# Designing a minibinder against 1,4-dihydroxy-2-naphthoyl-CoA hydrolase

The target is a 1,4-dihydroxy-2-naphthoyl-CoA hydrolase from an unclassified member of the Spirochaetota, possibly just one domain of the protein. Its binding site is mainly β-strands and nearby loops, with both hydrophobic and charged side chains.

Target sequence: MPRIKLTEKETYRFKHEHIVKISNLNQAGHVGNAQMADLIHDGRITLLKSLGLNELNLGDGKTGIIMGDLVINFKSEIFYDDKILIESDIAEIEENSIRFCHRISKNGKTAAVAETGFVAFDYSQRKIAKIPEIFLQKLSQYNS

Starting binder, 69 residues: DFLLFEVTDDENGPDYTEVEIFPADERLRELLDPEEYEEAVEEIMEIIKKRFGRRFKGLRLRRARRRRR

Modelled complex:
Amino acid sequence: MPRIKLTEKETYRFKHEHIVKISNLNQAGHVGNAQMADLIHDGRITLLKSLGLNELNLGDGKTGIIMGDLVINFKSEIFYDDKILIESDIAEIEENSIRFCHRISKNGKTAAVAETGFVAFDYSQRKIAKIPEIFLQKLSQYNS
Amino acid sequence: DFLLFEVTDDENGPDYTEVEIFPADERLRELLDPEEYEEAVEEIMEIIKKRFGRRFKGLRLRRARRRRR
Repeated sequence: MPRIKLTEKETYRFKHEHIVKISNLNQAGHVGNAQMADLIHDGRITLLKSLGLNELNLGDGKTGIIMGDLVINFKSEIFYDDKILIESDIAEIEENSIRFCHRISKNGKTAAVAETGFVAFDYSQRKIAKIPEIFLQKLSQYNS
Repeated sequence: DFLLFEVTDDENGPDYTEVEIFPADERLRELLDPEEYEEAVEEIMEIIKKRFGRRFKGLRLRRARRRRR
């Protein structure tokens, strides 16, 4: 039983499919911790790209996300050639931080649940910043 | 790579949340001199600690060494 039990959301607004390749496997022949982090990263990128954004620009041209934490609850192993659905959404937003949530499933069954937490950073002023209002607007207007 | 953490649900327990601060694209190390970088890391860690306390009540986040898997 994992030391932290993450809550699975009923719905995730951002989704993409991926077919597991050799590069997604650890030496034991399955998707391990490091490889899962890469797949989750792809989910975060997909979410941001769906909003016309990226990790360096949350809509104001200067504020991005940096430094974070990652929590993964593994429920079943994922192997070569598995077709997986990677789902992502926002779990929580605070003044200076954002937390993403993710679900990875295969054959309609959850294989992993994850969260990633990040801090907003103004690359122009080189300091921690507020989540830009434009990001919140884009998120609230997104129609999945 | 991703941040690793050890979680303790007991103030006197041996378990720890291992948290390694790692910039999403490493650009932070290129933008900041070493002192600026260390200050930013400390501030970010405080934000992360507060979020863990609110998000995962009854569990504590504690800095440890780096991830092993």

Every structure and outcome here is computed, and none is measured. Each mutant is compared with the parent sequence, the best design so far, and takes its place only if predicted to be better. Residues belong to the binder unless identified as the target's.

## The binder's second strand and second helix

Problem: Compared with the parent sequence, does the G13S, E18Y mutant have improved predicted binding?

Solution: Yes, predicted binding improves greatly, and both replacements are kept. E18, on the second strand, has no steady contact. Y18 packs against target N33, L70 and I72 and forms a backbone hydrogen bond with target I72. An aromatic ring plausibly suits this largely hydrophobic patch better than a carboxylate. Loop position 13 makes no steady contact either way, though its contribution is not tested separately.

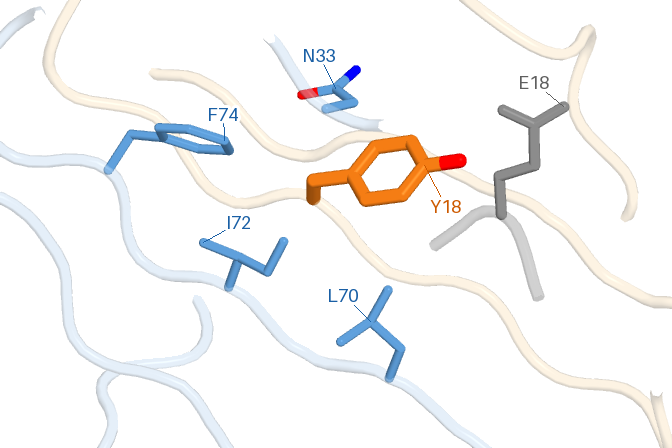
E18Y beside target N33, L70, I72 and F74, with the old side chain gray, the new one orange and target residues blue. The close-ups each come from a single predicted structure, whose polar contacts are dashed; the text follows the consensus of the predictions, so the two can differ.

Problem: Are D9Q, E20I, I44M and I48Q together expected to damage the interface?

Solution: Yes, binding likely suffers. On the first strand, Q9 loses the salt bridge to target R3, while I20 keeps its backbone bond to target L70. In the second helix, M44 trades target I128 for I66, and Q48 gives up target V119 while hydrogen bonding to the backbone of target G68. The new bond may not repay the lost charge pair and packing.

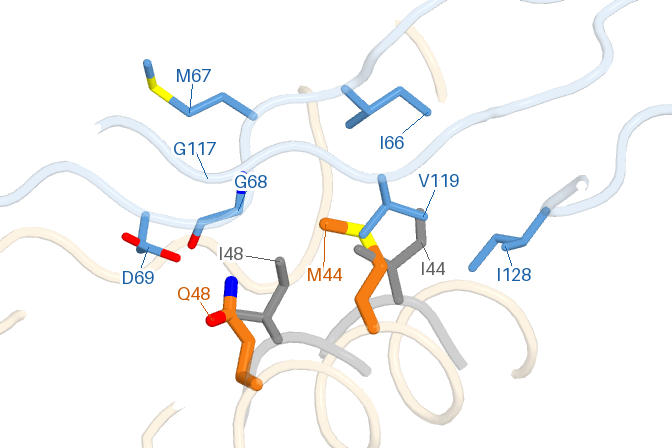
I44M and I48Q near target I66, G68, V119 and I128.

Problem: Suppose P23V and I48T are present. Is the binder predicted to be poorer?

Solution: No, better, and both carry forward. Strand residue V23 only grazes target I66, M67 and G68, much as proline grazes the first two. T48 stays against target G68 and exchanges target V119 for D69. Valine suits a strand, and compact threonine may fit well against the target's backbone, but either could be responsible.

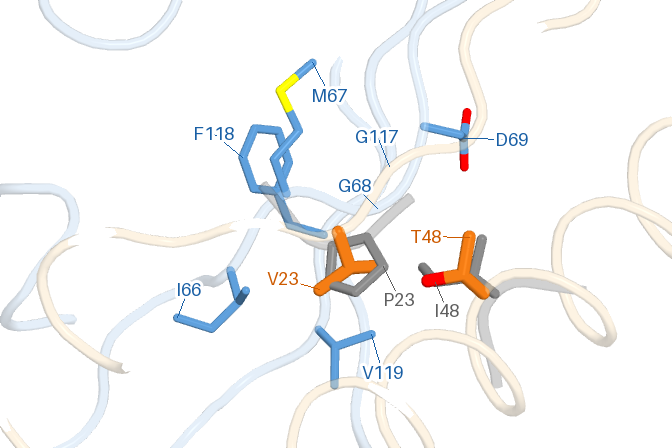
I48T and P23V near target I66, M67, G68, D69 and V119.

Problem: Does predicted binding improve with D15L, F22W, R51I and F56Q?

Solution: No, it declines sharply. Loop residue L15 swaps a salt bridge with target K5 for packing on target K75, and W22 keeps the backbone bond to target G68. In the second helix, I51 loses arginine's salt bridge to target E94 and hydrogen bond to target S97. Just beyond, F56 lies against target I4, L6, V71 and R99, whereas Q56 reaches only I4. Both charge pairing and hydrophobic burial probably suffer.

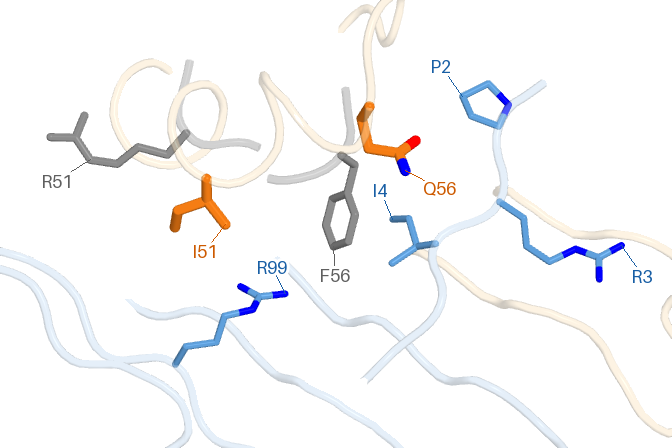
F56Q and R51I near target P2, R3, I4 and R99, with the old binder overlaid on the new pose.

## The loops and the helical face

Problem: Do the models show D15E, Y16P, E20K and K49V damaging the interface?

Solution: No, they likely benefit binding, and all four join the parent sequence. D15 pairs with target K5; the longer E15 instead packs and forms a salt bridge with target K75, while adding a backbone hydrogen bond to K5. P16 preserves tyrosine's packing and backbone bond with target F74, and may stiffen the loop. K20 keeps its backbone bond, and helix position 49 still has no steady contact. Glutamate's reach is a plausible, unisolated explanation.

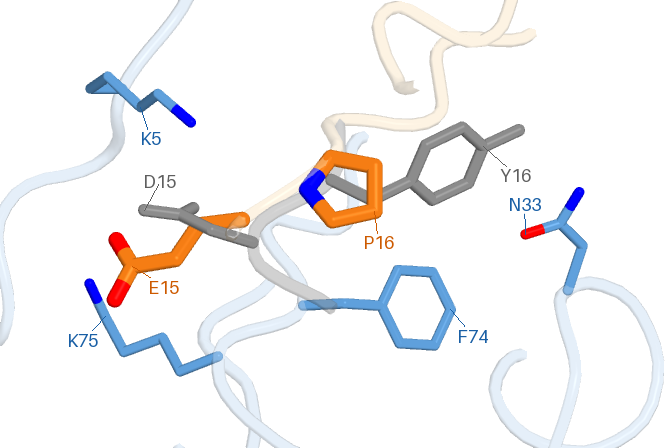
Y16P and D15E near target K5, N33, F74 and K75.

Problem: Suppose we introduce D9G and L31M. Is a poorer binder expected?

Solution: Yes, a poorer one. L31, in the first helix, packs on target Y123 and R126 and makes a backbone hydrogen bond to R126. Flexible M31 retains only Y123, perhaps loosening this edge. Position 9 merely brushes the target either way, although glycine may weaken its strand.

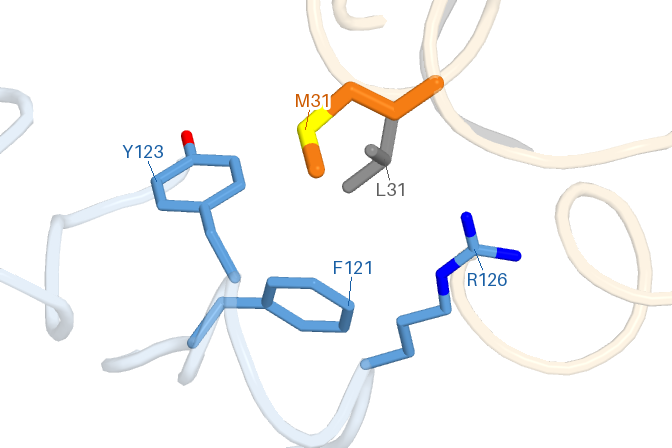
L31M beside target F121, Y123 and R126.

Problem: Is predicted binding improved in the E15M, L31F, E43Q, I44A mutant?

Solution: No, it falls a long way. M15 still touches target K75 but loses the salt bridge and the bond to target K5. F31 and Q43 preserve their predecessors' contacts. I44 spans target I66, V119 and I128, while A44 reaches only V119, probably leaving this hydrophobic patch underfilled. Positions 15 and 44 are the likelier culprits.

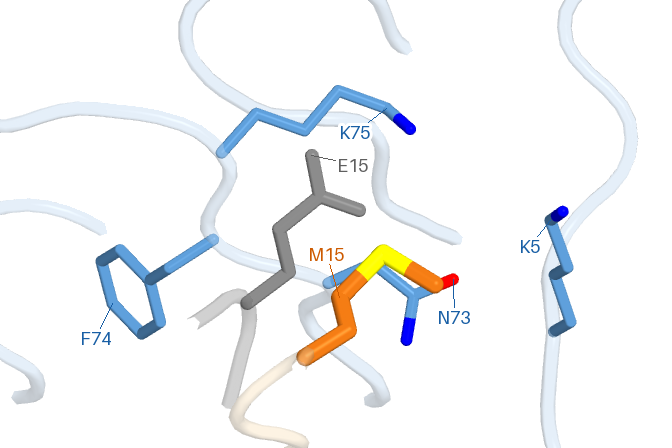
E15M near target K5, N73, F74 and K75.

Problem: Would R54Q and F56L be expected to harm the interface?

Solution: Yes, binding likely suffers badly. In the second helix, neutral Q54 loses the salt bridge to target E94. L56 keeps none of phenylalanine's steady contacts with target I4, L6, V71 and R99. Together with F56Q, this suggests that the spot needs a ring's size and shape as well as hydrophobicity, though neither replacement is tested alone.

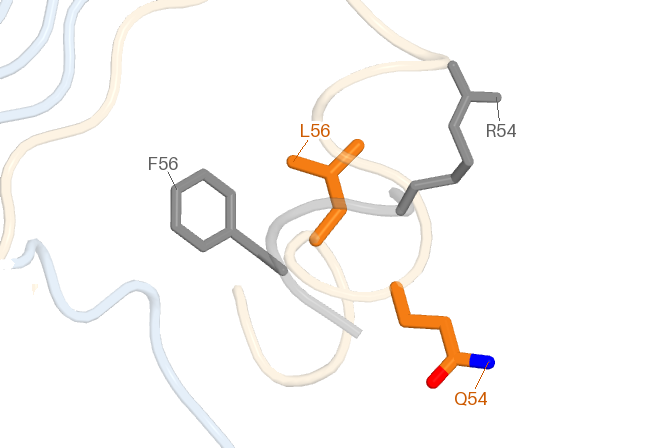
F56L and R54Q, with the old binder overlaid on the new pose and no target residue near enough to draw.

## The approach to the second strand

Problem: With D10F and E15K present, does the binder become poorer in the models?

Solution: Yes, far poorer. Loop position 10 has no steady contact before or after. K15 packs against target F74 and K75 but loses glutamate's salt bridge and backbone bond. A positive charge near the target's lysines is probably unwelcome.

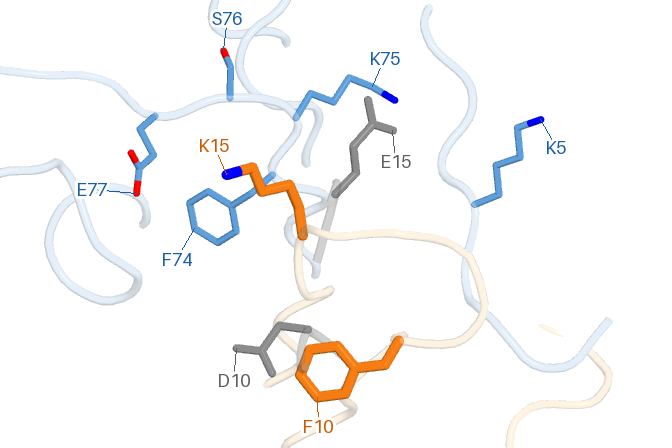
E15K and D10F near target K5, F74, K75 and E77.

Problem: Do E15D, Y18K, I21H and D25L improve predicted binding?

Solution: No, it drops steeply. The pose shifts, leaving D15, K18 and strand residue H21 without steady contacts, while loop residue L25 only skims target I66, on which aspartate packs. The backbone bonds to target G68, L70 and I72 all disappear. The strand appears to lose its pairing, and no single replacement can be blamed.

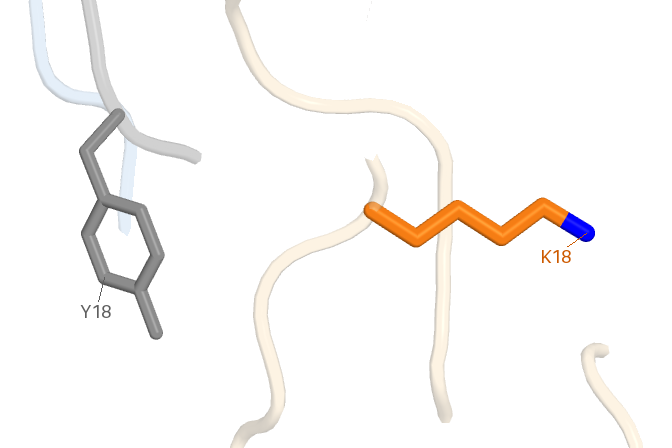
Y18K, with the old binder overlaid on the new pose and no target residue within drawing range.

Problem: Is the interface predicted to be damaged by E15K, Y18R, L32M and E36R?

Solution: Yes, binding likely suffers severely. K15 again loses the salt bridge. R18 keeps the backbone bond and hydrogen bonds to target N33, but abandons packing on target L70 and I72. Loop residue M32 has only a light hold on target R126, where leucine packs. In the second helix, E36 forms a salt bridge with that arginine; R36 bonds to its backbone but brings like charges together, probably at a cost.

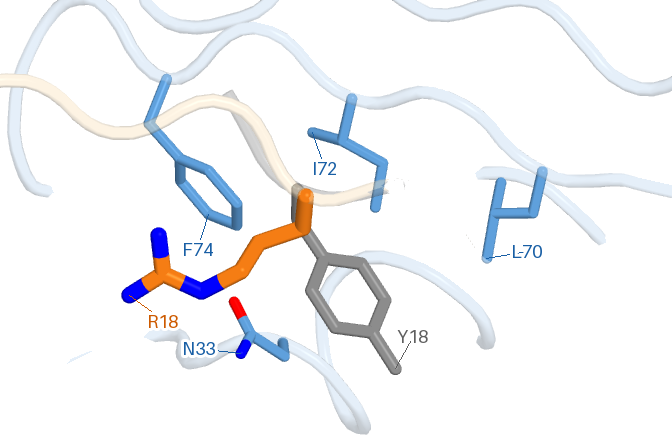
Y18R beside target N33, L70, I72 and F74.

## Along the target's strand around G68

Problem: Suppose A40V and T48K are present. Do we expect a poorer binder?

Solution: Yes, a much poorer one. In the second helix, V40 packs on target F121, which alanine only grazes. K48 stays on target G68 and adds a hydrogen bond to the backbone of target M67. However, F52 loses target I4 and V71, and L28 loses target Y123. The larger side chains may displace the helices.

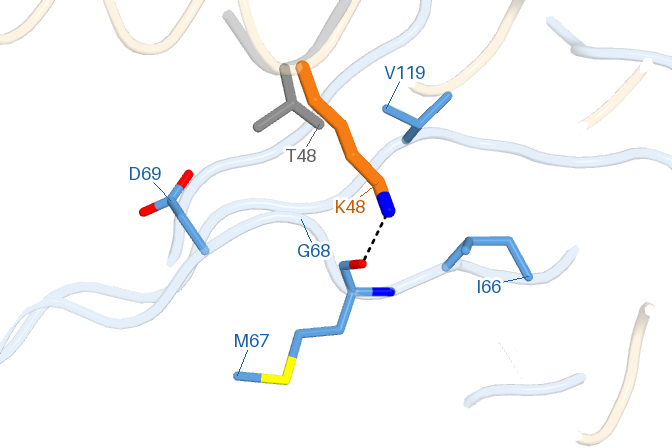
T48K near target I66, M67, G68, D69 and V119.

Problem: Does the K20E, V23A mutant improve on the parent sequence's predicted binding?

Solution: No, it is far worse. E20 keeps the backbone bond to target L70, and A23 loses only valine's light contacts with target I66, M67 and G68. These local changes hardly explain so large a decline. Elsewhere, R51 loses its salt bridge to target E94, and L28 and I47 lose target Y123 and I128 respectively, suggesting a wider adjustment.

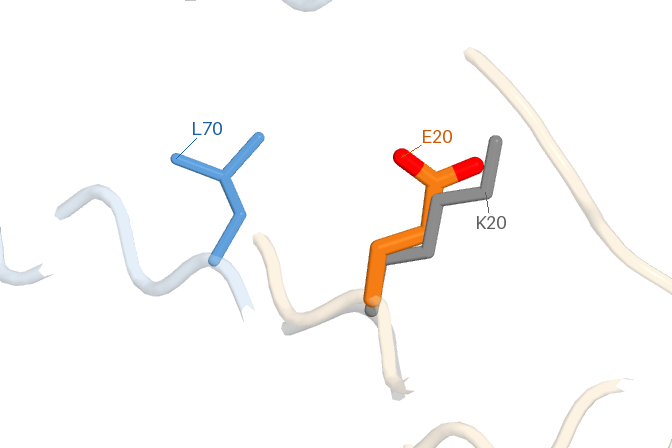
K20E beside target L70.

Problem: Are F22W and V23G expected to damage the interface?

Solution: Yes, binding likely suffers. W22 retains the backbone bond to target G68 and adds packing from target M67 through L70, but G23 has no steady contact. L28 and I47 lose the same partners again. Glycine may loosen the strand, offsetting anything tryptophan offers.

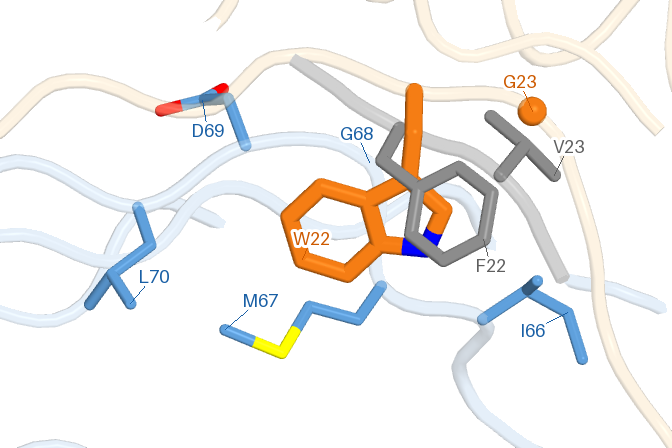
F22W and V23G along target I66, M67, G68, D69 and L70.

## Aromatic and charged positions across the site

Problem: Suppose we combine Y18H, E36S, F52R and R55E. Is the binder predicted to be poorer?

Solution: Yes, far poorer. The mutant cannot be placed reliably on the target, so its contacts are unknown. It removes the Y18 ring, the E36 charge and, in the second helix, the F52 ring that rests on target I4, D69 and V71. It also reverses the charge of R55, which pairs with target E92 and E115. Any of these could contribute.

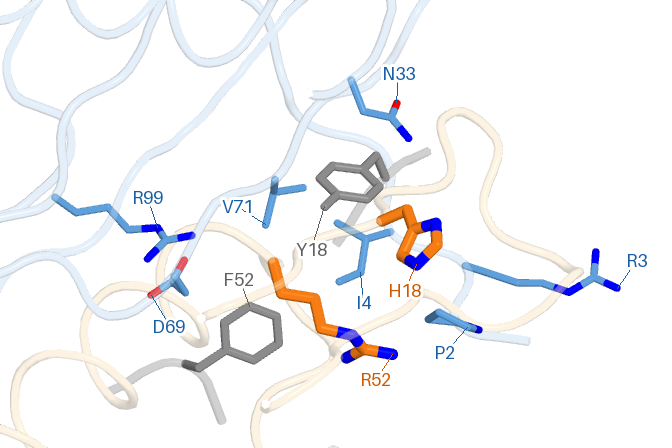
Y18H and F52R near target I4, N33, D69, V71 and R99, with the mutant overlaid on the earlier design's pose.

Problem: Does predicted binding improve with E15G and I21K?

Solution: No, it declines greatly. G15 loses target K5 and K75 and just brushes target F74. K21 grazes target G68, as isoleucine does, but no longer target D69. The missing glutamate is the likelier cause, although every mutant that replaces it also carries other changes.

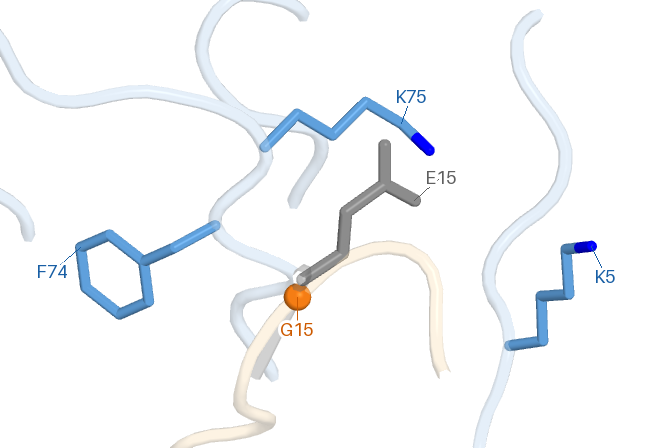
E15G near target K5, F74 and K75.

## What this target wants

The best design comes from the D15E, Y16P, E20K, K49V mutant and also carries G13S, E18Y, P23V and I48T. It is predicted to bind far better than the start, with a confidently modelled interface.

Final binder: DFLLFEVTDDENSPEPTYVKIFVADERLRELLDPEEYEEAVEEIMEITVKRFGRRFKGLRLRRARRRRR

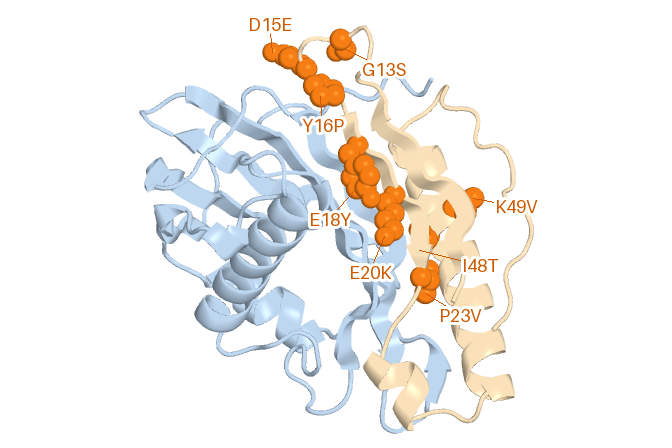
The whole final complex, with the target pale blue, the binder pale orange and side chains that differ from the start as orange spheres.

Since replacements always come in groups, preferences at single positions are inferences. The predictions favor backbone pairing of binder positions 16, 18, 20 and 22 with target F74, I72, L70 and G68. They favor tyrosine at 18 over target L70 and I72, glutamate at 15 reaching target K75, and valine at 23.

In and around the helices, they favor phenylalanines at 52 and 56 against target I4 and V71, isoleucine at 44 over target I66, V119 and I128, leucine at 31, and compact threonine at 48. Arginines at 51, 54 and 55 complement the target's glutamates, and E36 complements target R126.

The predictions argue against removing or reversing these charges, replacing the aromatic anchors, shrinking positions 23 or 44, and putting long polar side chains at 48.